Biochemist: The target is the pilus assembly protein PilZ from Desulfobacterales, and the binder is a 93-residue minibinder.
Target sequence: MSKFQNIDINIGSPMQIEFESVKFRFKTDFVGMVHHSFLIVKMPSSKSLNNIAKIFSQGRNTIVRFVHKGIAYGFPTKVNCAVVKPAKLLFLDYPKNVEAYRLRNHERVLCLLPADLVMSSGSTIPGHVTDISKTGCLLTAENTAFYNKEELPSKDSILAISLQLPGFENTISISSKVKNINPTKDQIKMGLKFVSMSDDAHERLFDFLESVGVD
Starting binder sequence: SVTVEISERGSKLTLKFTANYDKNKEGKPRRFILFLFVSKDITEEELEKLIEEVKEALEKKDFKKLKKIIKKYGLIPYVFYDEDFKEYLKVFS

The two are predicted to dock like this:
């Protein structure tokens, strides 16, 4: 168990909030806190929320989740109050403790994520990432994408993957080293080790991996 | 149980469905997580119908029906799952 006060959360940090008896979880942003009194998030807003004003009533049970420095946290709390002026804010009771989970660097998450393999020639090959960790992934593409002779990458060559993470419209690009290539009759599977990515891509990928690892 | 998270960013809604099933032989949760990107132009009625259909399919572990629903709405699935669901990968490939 970690104490909430020991987690130095930046203003604007994304949070997930779940309300008692509401079948949806909502994304919001951390706004601030007063230790041992309350924390403040932006009031969740969406098309589906416009008719559920009572979910912000005082005493409503909630669960809050967030990722900070690669660690996923969660805690139960209650709505303290909701305000609409000067801004739409939700005040939550201050938690004493939070539960934490940390995805290990090599722990693989099984997935099916649309992705493009970007060859050194500049050509792109459509495929899917079928497992992913903080340090690498397995990319799977149909062998027909290579049939008219893009040369298969050699072991240890450098190429990139381009993938879209849920919740973001633009893609991230990750420079990767080919660790293995396993052709089958229908597919070519490539084990990739991440070599470099921008700080933004790094933050988005790691925060995303921790969020799916917690659920 | 199946939970749904809705978030907004830019022109899209992100729907995250988390299905938690009975624990596996190792005592770990058995999870299937589906993300769908949906246009903000979707009507409230269509959104509620989509959510109910996907949630029901996940509750029943009917992944063939799930694929049909996703295809009907013209969506691209982003999936994460625990190893016990490896065979279901073929439904979406």
């Amino acid at each position: 168990m970690s104490k909430f006060q020991n987690i130095d959360i930046n203003i604007g940090s994304p949070m997930q909030i779940e309300f008692e008896s509401v079948k949806f979880r909502f994304k919001t942003d951390f706004v601030g806190m007063v230790h041992h009194s309350f924390l403040i998030v932006k009031m969740p807003s969406s098309k589906s929320l416009n008719n559920i004003a009572k979910i912000f009533s005082q005493g409503r049970n909630t669960i809050v989740r967030f990722v900070h420095k690669g660690i996923a946290y969660g805690f139960p709390t209650k709505v303290n109050c909701a305000v609409v002026k000067p801004a739409k804010l939700l005040f939550l009771d201050y938690p004493k403790n939070v539960e934490a989970y940390r995805l290990r660097n090599h722990e693989r998450v099984l997935c099916l994520l649309p992705a493009d393999l970007v060859m050194s020639s500049g050509s792109t090959i459509p495929g899917h990432v079928t497992d992913i960790s903080k340090t690498g992934c397995l990319l799977t593409a149909e062998n027909t994408a290579f049939y008219n002779k893009e040369e298969l990458p050699s072991k240890d060559s450098i190429l990139a993957i381009s993938l879209q993470l849920p919740g973001f419209e633009n893609t991230i690009s990750i420079s990767s080293k080919v660790k293995n290539i396993n052709p089958t009759k229908d597919q070519i599977k490539m084990g990739l080790k991440f070599v470099s990515m921008s700080d933004d891509a790094h933050e988005r990928l790691f925060d995303f991996l921790e969020s799916v690892g917690v659920d | 149980s199946v939970t749904v998270e809705i978030s907004e960013r830019g022109s899209k809604l992100t729907l995250k469905f988390t299905a938690n099933y009975d624990k596996n032989k190792e005592g770990k949760p058995r999870r299937f997580i589906l993300f769908l990107f949906v246009s903000k132009d979707i009507t409230e009625e269509e959104l509620e119908k989509l959510i109910e259909e996907v949630k029901e399919a996940l509750e029943k572990k009917d992944f063939k029906k799930l694929k049909k629903i996703i295809k009907k709405y013209g969506l691209i699935p982003y999936v994460f799952y625990d190893e016990d669901f490896k065979e279901y990968l073929k439904v979406f490939s």
All structures and binding effects discussed here are computed estimates, and only experiments could confirm them. The starting design is the first incumbent, and a mutant replaces it only if it is predicted to bind better. Take valine in place of Ile6, on the binder's first strand. Would that mutant lose its grip on the target?

Structural biologist: No, its predicted grip stays about the same, so the incumbent stands. Ile6 lies against the target's Phe24, and its backbone pairs with that of the target's Arg25. Val6 does both as well. Valine is only slightly smaller and just as greasy, which probably explains the tie.

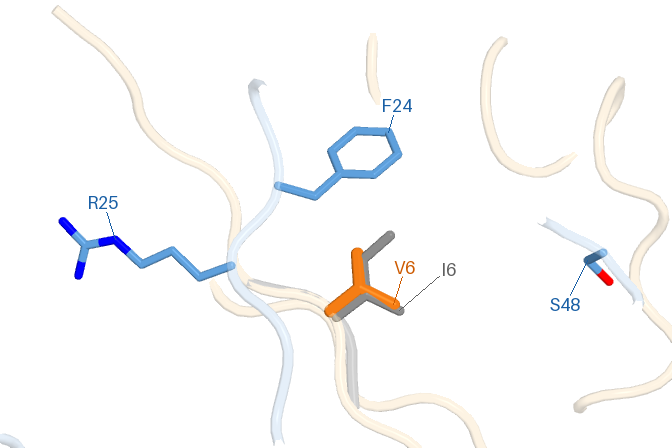
Close-up of valine in place of the binder's Ile6, with the old side chain gray, the new one orange, and the target's Phe24, Arg25 and Ser48 blue. These views use one predicted model apiece and draw its polar contacts as dashes; the text follows the consensus of the predictions, so the two can differ.

Biochemist: Now isoleucine in place of Val79, on the fourth strand. How does that alter the interaction?

Structural biologist: The interaction is predicted to be enhanced, and this mutant becomes the incumbent. Val79 holds the target's Leu112 through backbone pairing alone. Ile79 keeps that pairing and adds side-chain contact with Leu112, while the binder's Phe35 gives up its contact with the target's Val212. The larger greasy side chain likely covers more of Leu112.

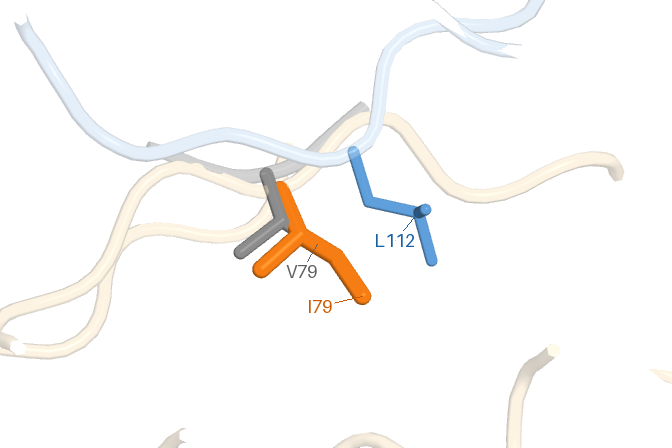
Close-up of isoleucine in place of the binder's Val79, with the target's Leu112.

Biochemist: Real talk, is leucine in place of Ser7, on the first strand, bad news for binding?

Structural biologist: It's neutral news by the predictions, and the incumbent stays. Ser7 rests against the target's Lys27, whereas Leu7 has no steady contact with the target. The serine contact was probably contributing little.

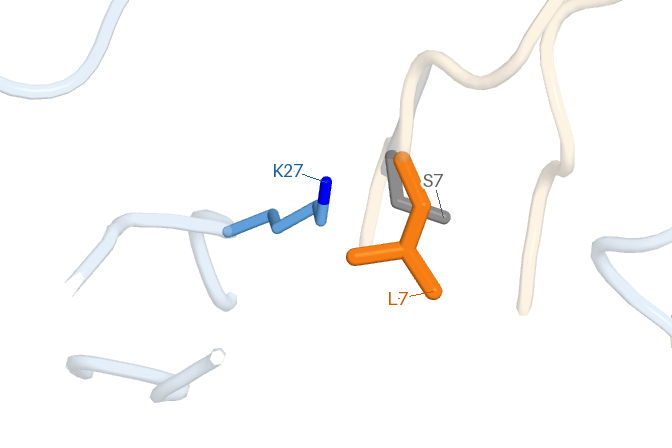
Close-up of leucine in place of the binder's Ser7, with the target's Lys27.

Biochemist: Next, a double mutant on the fourth strand: leucine in place of Ile79 and isoleucine in place of Tyr81. Would that make the binder better?

Structural biologist: Probably not; it is predicted to bind about as well as the incumbent, which stays. Leu79 keeps both the backbone pairing and the side-chain contact with the target's Leu112. Ile81 keeps its backbone pairing with Leu110 and still touches that residue, but loses Cys111. Elsewhere, small gains and losses are mixed: the binder's Glu5, for example, trades a hydrogen bond with the target's Gln16 for contact with Lys27. Both new side chains are greasy, which may be why the strand tolerates them together.

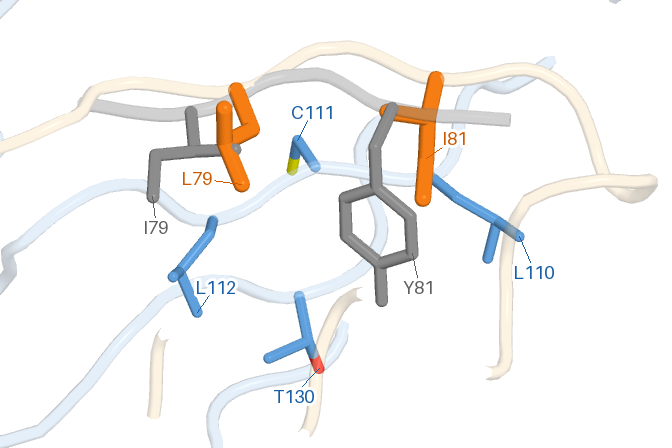
Close-up of leucine in place of Ile79 and isoleucine in place of Tyr81 on the binder, with the target's Leu110, Cys111, Leu112 and Thr130.

Biochemist: Can I order isoleucine in place of Thr3, on the first strand, together with alanine in place of Ile33, on the third, without worrying about losing binding?

Structural biologist: No, binding likely drops, and the incumbent stays. Thr3 only grazes the target's Lys23 and Arg25; Ile3 grazes those and Glu18. Ile33 lightly touches the target's Val212 and Asp215, while Ala33 reaches nothing steadily. Glu5 also loses its hydrogen bond to Gln16. Alanine may simply be too small for position 33, but the paired mutations can't be judged separately.

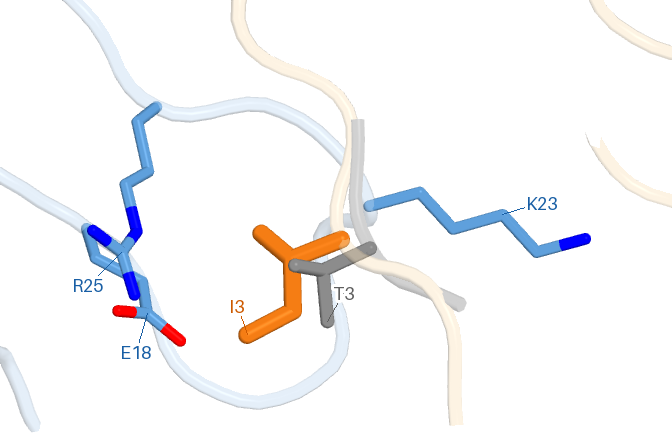
Close-up of isoleucine in place of the binder's Thr3, with the target's Glu18, Lys23 and Arg25.

Biochemist: Consider leucine in place of Tyr78, on the fourth strand, plus isoleucine in place of Phe92, near the end of the third helix. Would this mutant lose its grip?

Structural biologist: Yes, its grip is predicted to loosen, and the incumbent stays. Tyr78 sits against the target's Leu113, Pro114 and Gln164. Leu78 keeps the first two but swaps Gln164 for Pro166. Phe92's light contact with Leu112 disappears in Ile92. The binder's Glu8 gains a hydrogen bond to Ser45, evidently not enough to compensate. Both mutations remove an aromatic ring, a possible cause, though this mutant can't say which one matters.

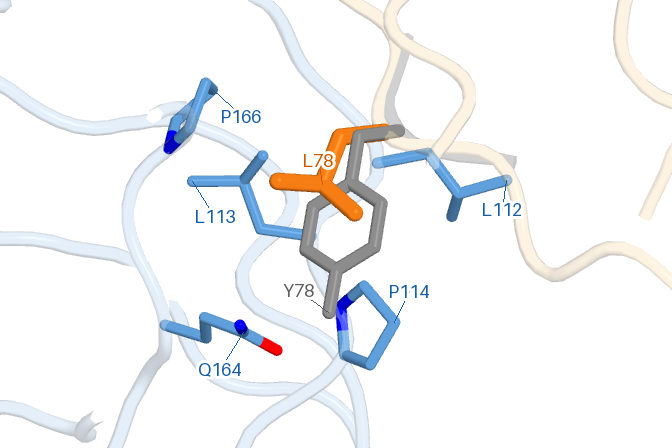
Close-up of leucine in place of the binder's Tyr78, with the target's Leu112, Leu113, Pro114, Gln164 and Pro166.

Biochemist: Keep leucine in place of Tyr78, but pair it with asparagine in place of Arg9, on the first strand. What does that do to the interaction?

Structural biologist: The interaction is predicted to be diminished, and the incumbent stays. Arg9's side chain hydrogen-bonds to the backbone of the target's Gly167 and also lies against Phe168. Asn9 keeps the hydrogen bond but loses Phe168. Leu78 again trades Gln164 for Pro166. Leucine at 78 has now appeared in two weaker mutants, which makes it a suspect, but neither mutant isolates it.

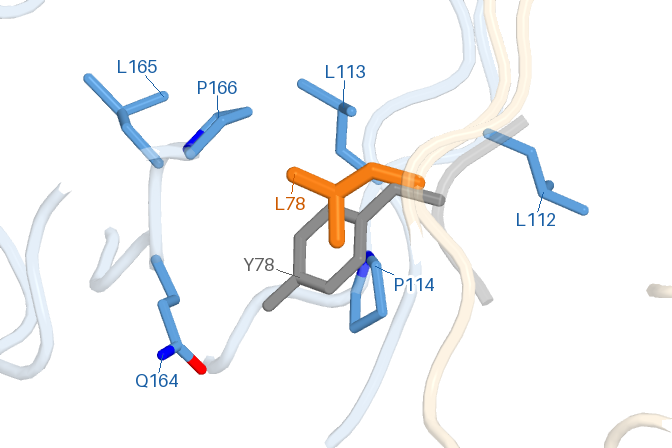
Close-up of leucine in place of the binder's Tyr78, with the target's Leu112, Leu113, Pro114, Gln164, Leu165 and Pro166.

Biochemist: Real talk, is isoleucine in place of Thr14, on the second strand, with leucine in place of Tyr81, on the fourth, bad news?

Structural biologist: Yes, binding is predicted to suffer, and the incumbent stays. Thr14 only grazes the target's Pro166 and Gly167, while Ile14 sits more firmly on Gly167. Leu81 keeps its backbone pairing and contact with Leu110 but loses Cys111. Ile81 lost Cys111 too, in a mutant that held steady, so that loss alone doesn't explain the drop. The contacts leave the cause open.

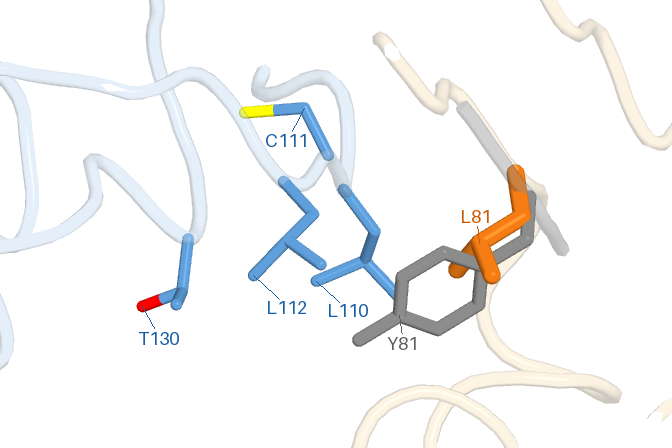
Close-up of leucine in place of the binder's Tyr81, with the target's Leu110, Cys111, Leu112 and Thr130.

Biochemist: What about two loop mutations, glutamate in place of Asp41 and glycine in place of Asp82? Would they make the binder better?

Structural biologist: Probably not; the mutant looks worse, and the incumbent stays. Asp41 brushes the target's Lys47, and Glu41 doesn't steadily reach it. Gly82 brushes Leu110 just as Asp82 does. Phe35 even gains contact with Val212. Changes this small don't account for the result.

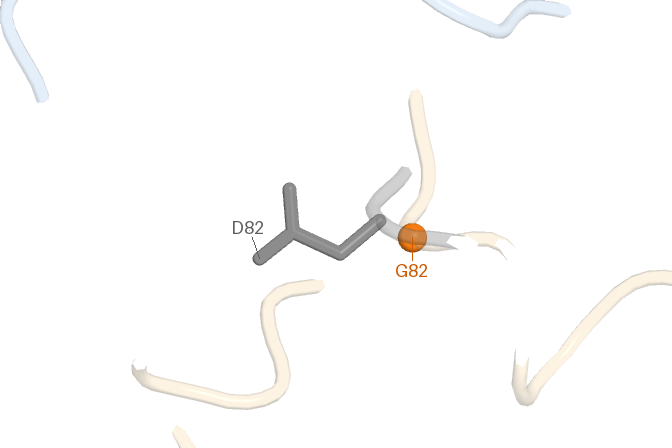
Close-up of glycine in place of the binder's Asp82, with no target residue close enough to be drawn.

Biochemist: Back on the fourth strand, can I order phenylalanine in place of Ile79 with glutamine in place of Tyr81 without worrying about losing binding?

Structural biologist: No, binding likely drops, and by a large margin. The incumbent stays. Ile79 and Tyr81 hold Leu112, Leu110 and Cys111 in the incumbent, but for this mutant the modelling gives no reliable placement on the target, so its contacts can't be read. A bulkier residue at 79 and a polar one at 81 may both be poor fits, but their effects can't be separated.

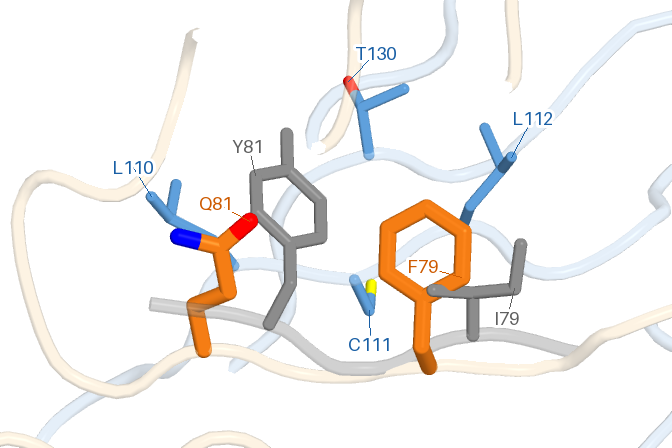
Close-up of phenylalanine in place of Ile79 and glutamine in place of Tyr81 on the binder, with the target's Leu110, Cys111, Leu112 and Thr130.

Biochemist: Then a single mutation there: glutamate in place of Tyr81. Would the mutant lose its grip?

Structural biologist: Yes, its grip is predicted to loosen, and the incumbent stays. Glu81 keeps the backbone pairing and contact with Leu110 but loses Cys111. New contacts from Glu5 and Ile6 to Lys27, and from Glu8 to Ser45, don't rescue it. With only one mutation, the drop belongs to position 81. A negative charge is probably unwelcome beside these greasy residues.

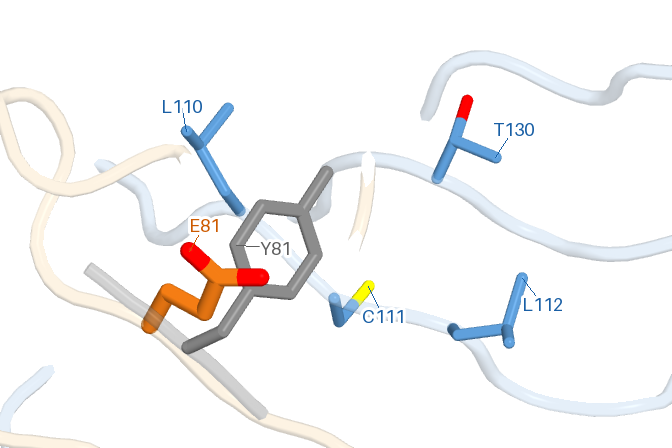
Close-up of glutamate in place of the binder's Tyr81, with the target's Leu110, Cys111, Leu112 and Thr130.

Biochemist: How would asparagine in place of Arg31, on the third strand, combined with phenylalanine in place of Tyr78, alter the interaction?

Structural biologist: It should leave the interaction about unaltered, so the incumbent stays. Arg31's side chain hydrogen-bonds to the backbone of the target's Val212 and Asp215; Asn31 makes no steady contact. Phe78 keeps Leu113, Pro114 and Gln164 and adds Pro166. Phenylalanine retains the aromatic ring, so tyrosine's hydroxyl may be dispensable, although one mutation could be masking the other.

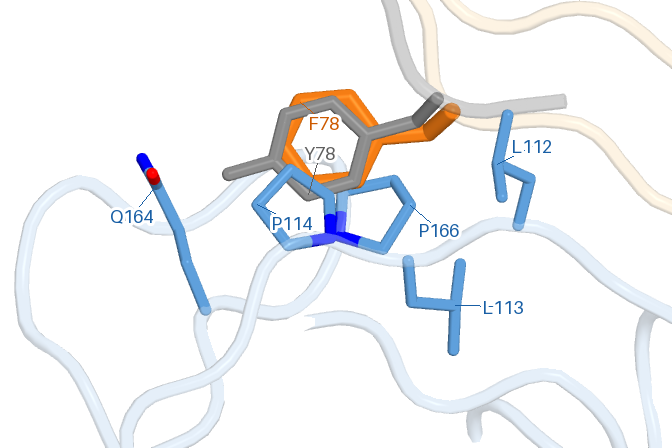
Close-up of phenylalanine in place of the binder's Tyr78, with the target's Leu112, Leu113, Pro114, Gln164 and Pro166.

Biochemist: Real talk, is histidine in place of Lys16, on the second strand, bad news?

Structural biologist: No, it's predicted to be neutral news, and the incumbent stays. Lys16 forms a salt bridge with the target's Asp215. His16 loses it and merely grazes Ser211. Glu5 and Ile6 pick up contacts with Lys27, while Arg31 loses its hydrogen bond to Asp215. The salt bridge seems to be worth little overall, or its loss is offset elsewhere.

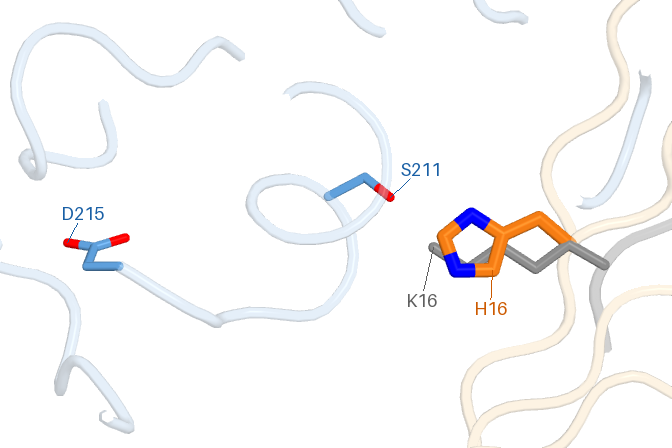
Close-up of histidine in place of the binder's Lys16, with the target's Ser211 and Asp215.

Biochemist: Now phenylalanine in place of Leu47, on the first helix, with valine in place of Leu89, on the third. Would that make the binder better?

Structural biologist: Probably, yes, and this mutant becomes the incumbent. Leu47's faint contact with the target's Ser48 vanishes in Phe47. Leu89 has no steady contact, but Val89 settles against Leu112. Thr14 also gains Pro166, and Phe35 gains Val212. The new greasy contact at Leu112 may help, but the two mutations came together, so neither earns the credit alone.

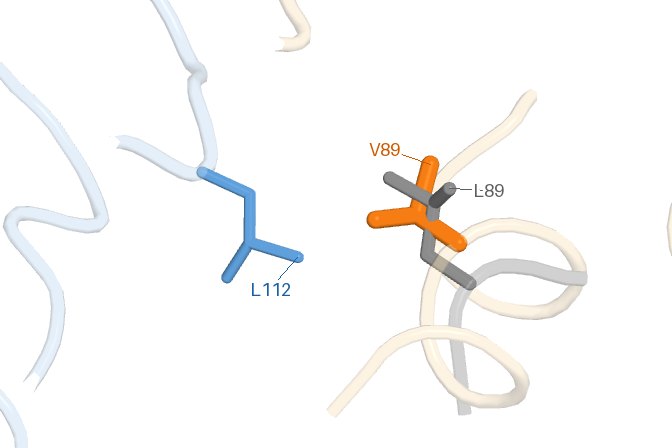
Close-up of valine in place of the binder's Leu89, with the target's Leu112.

Biochemist: Can I order asparagine in place of Arg9, this time alone, without worrying about losing binding?

Structural biologist: Yes, binding should hold about steady, though without a gain, so the incumbent stays. Asn9 again keeps the hydrogen bond to Gly167's backbone and loses Phe168. That polar contact may be enough at this position. The result also deepens suspicion of leucine at 78 in the earlier pair, though the incumbent has changed since then.

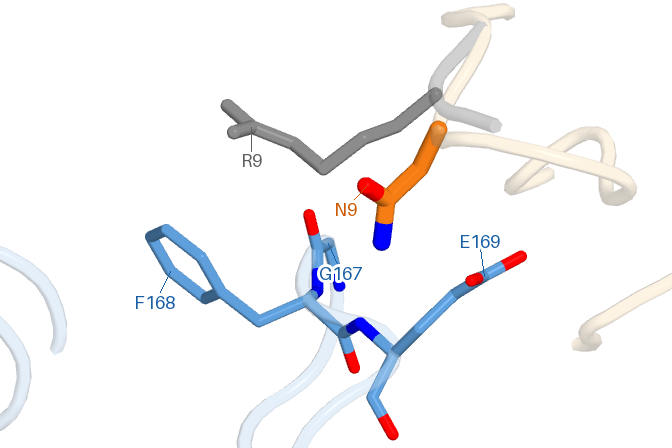
Close-up of asparagine in place of the binder's Arg9, with the old binder laid onto the new pose and the target's Gly167, Phe168 and Glu169.

Biochemist: Consider leucine in place of Lys12, on the second strand, and aspartate in place of Phe37, on the third. Would this mutant lose its grip?

Structural biologist: No, its grip is predicted to tighten by a large margin, and it becomes the incumbent. Lys12 touches only the target's Glu169; Leu12 covers Gly167, Phe168 and Glu169. Phe37 leans on Gln164, whereas Asp37 touches Pro166 and its side chain hydrogen-bonds to Gly167's backbone. These gains outweigh some losses nearby, including Ser11's backbone hydrogen bond to Glu169. A greasy residue near Phe168 and a polar one at exposed backbone both make sense, but their shares can't be separated.

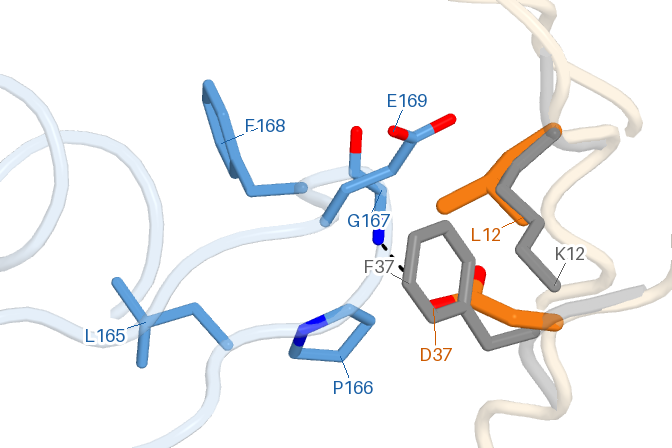
Close-up of leucine in place of Lys12 and aspartate in place of Phe37 on the binder, with the old binder laid onto the new pose and the target's Leu165, Pro166, Gly167, Phe168 and Glu169.

Biochemist: Which design finishes as the best, and what does it carry?

Structural biologist: That last mutant does, and it is predicted to bind far better than the starting design. It carries Leu12, Asp37, Phe47, Ile79 and Val89.
Final binder sequence: SVTVEISERGSLLTLKFTANYDKNKEGKPRRFILFLDVSKDITEEEFEKLIEEVKEALEKKDFKKLKKIIKKYGLIPYIFYDEDFKEYVKVFS

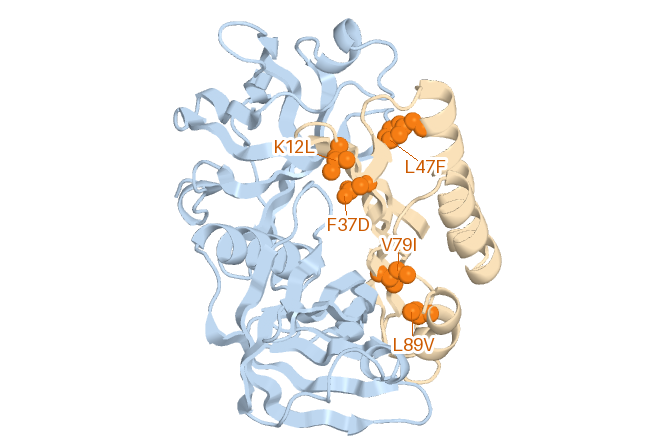
The whole final complex, with the target pale blue, the binder pale orange, and the side chains that differ from the start shown as orange spheres.

Biochemist: So what does this target want from a binder?

Structural biologist: The predictions favor a greasy fourth strand paired with the target's 110–112 stretch. Position 79 wants a mid-sized aliphatic residue: isoleucine beats valine, leucine seems tolerated, and phenylalanine is a risk. Position 81 is best left as tyrosine. Glutamate hurts there on its own, glutamine appeared in the worst mutant, and isoleucine passed only alongside Leu79. Position 78 appears to want an aromatic ring, since phenylalanine held steady in a pair while leucine was in two weaker ones. Phe35 and Phe80, never mutated, cover the target's Phe208 and Val212 and look worth keeping.

Around the target's 166–169 loop, mix chemistries: a greasy residue at 12, and small polar side chains at 37 and 9 that can reach Gly167's backbone. On the first strand, Val4 and position 6 supply backbone pairing and cover Phe24, and either isoleucine or valine suits position 6. Positions 7 and 16 look forgiving. Avoid charge at 81, and be wary of shrinking Ile33 or altering Asp41 and Asp82, though those warnings come from paired mutations.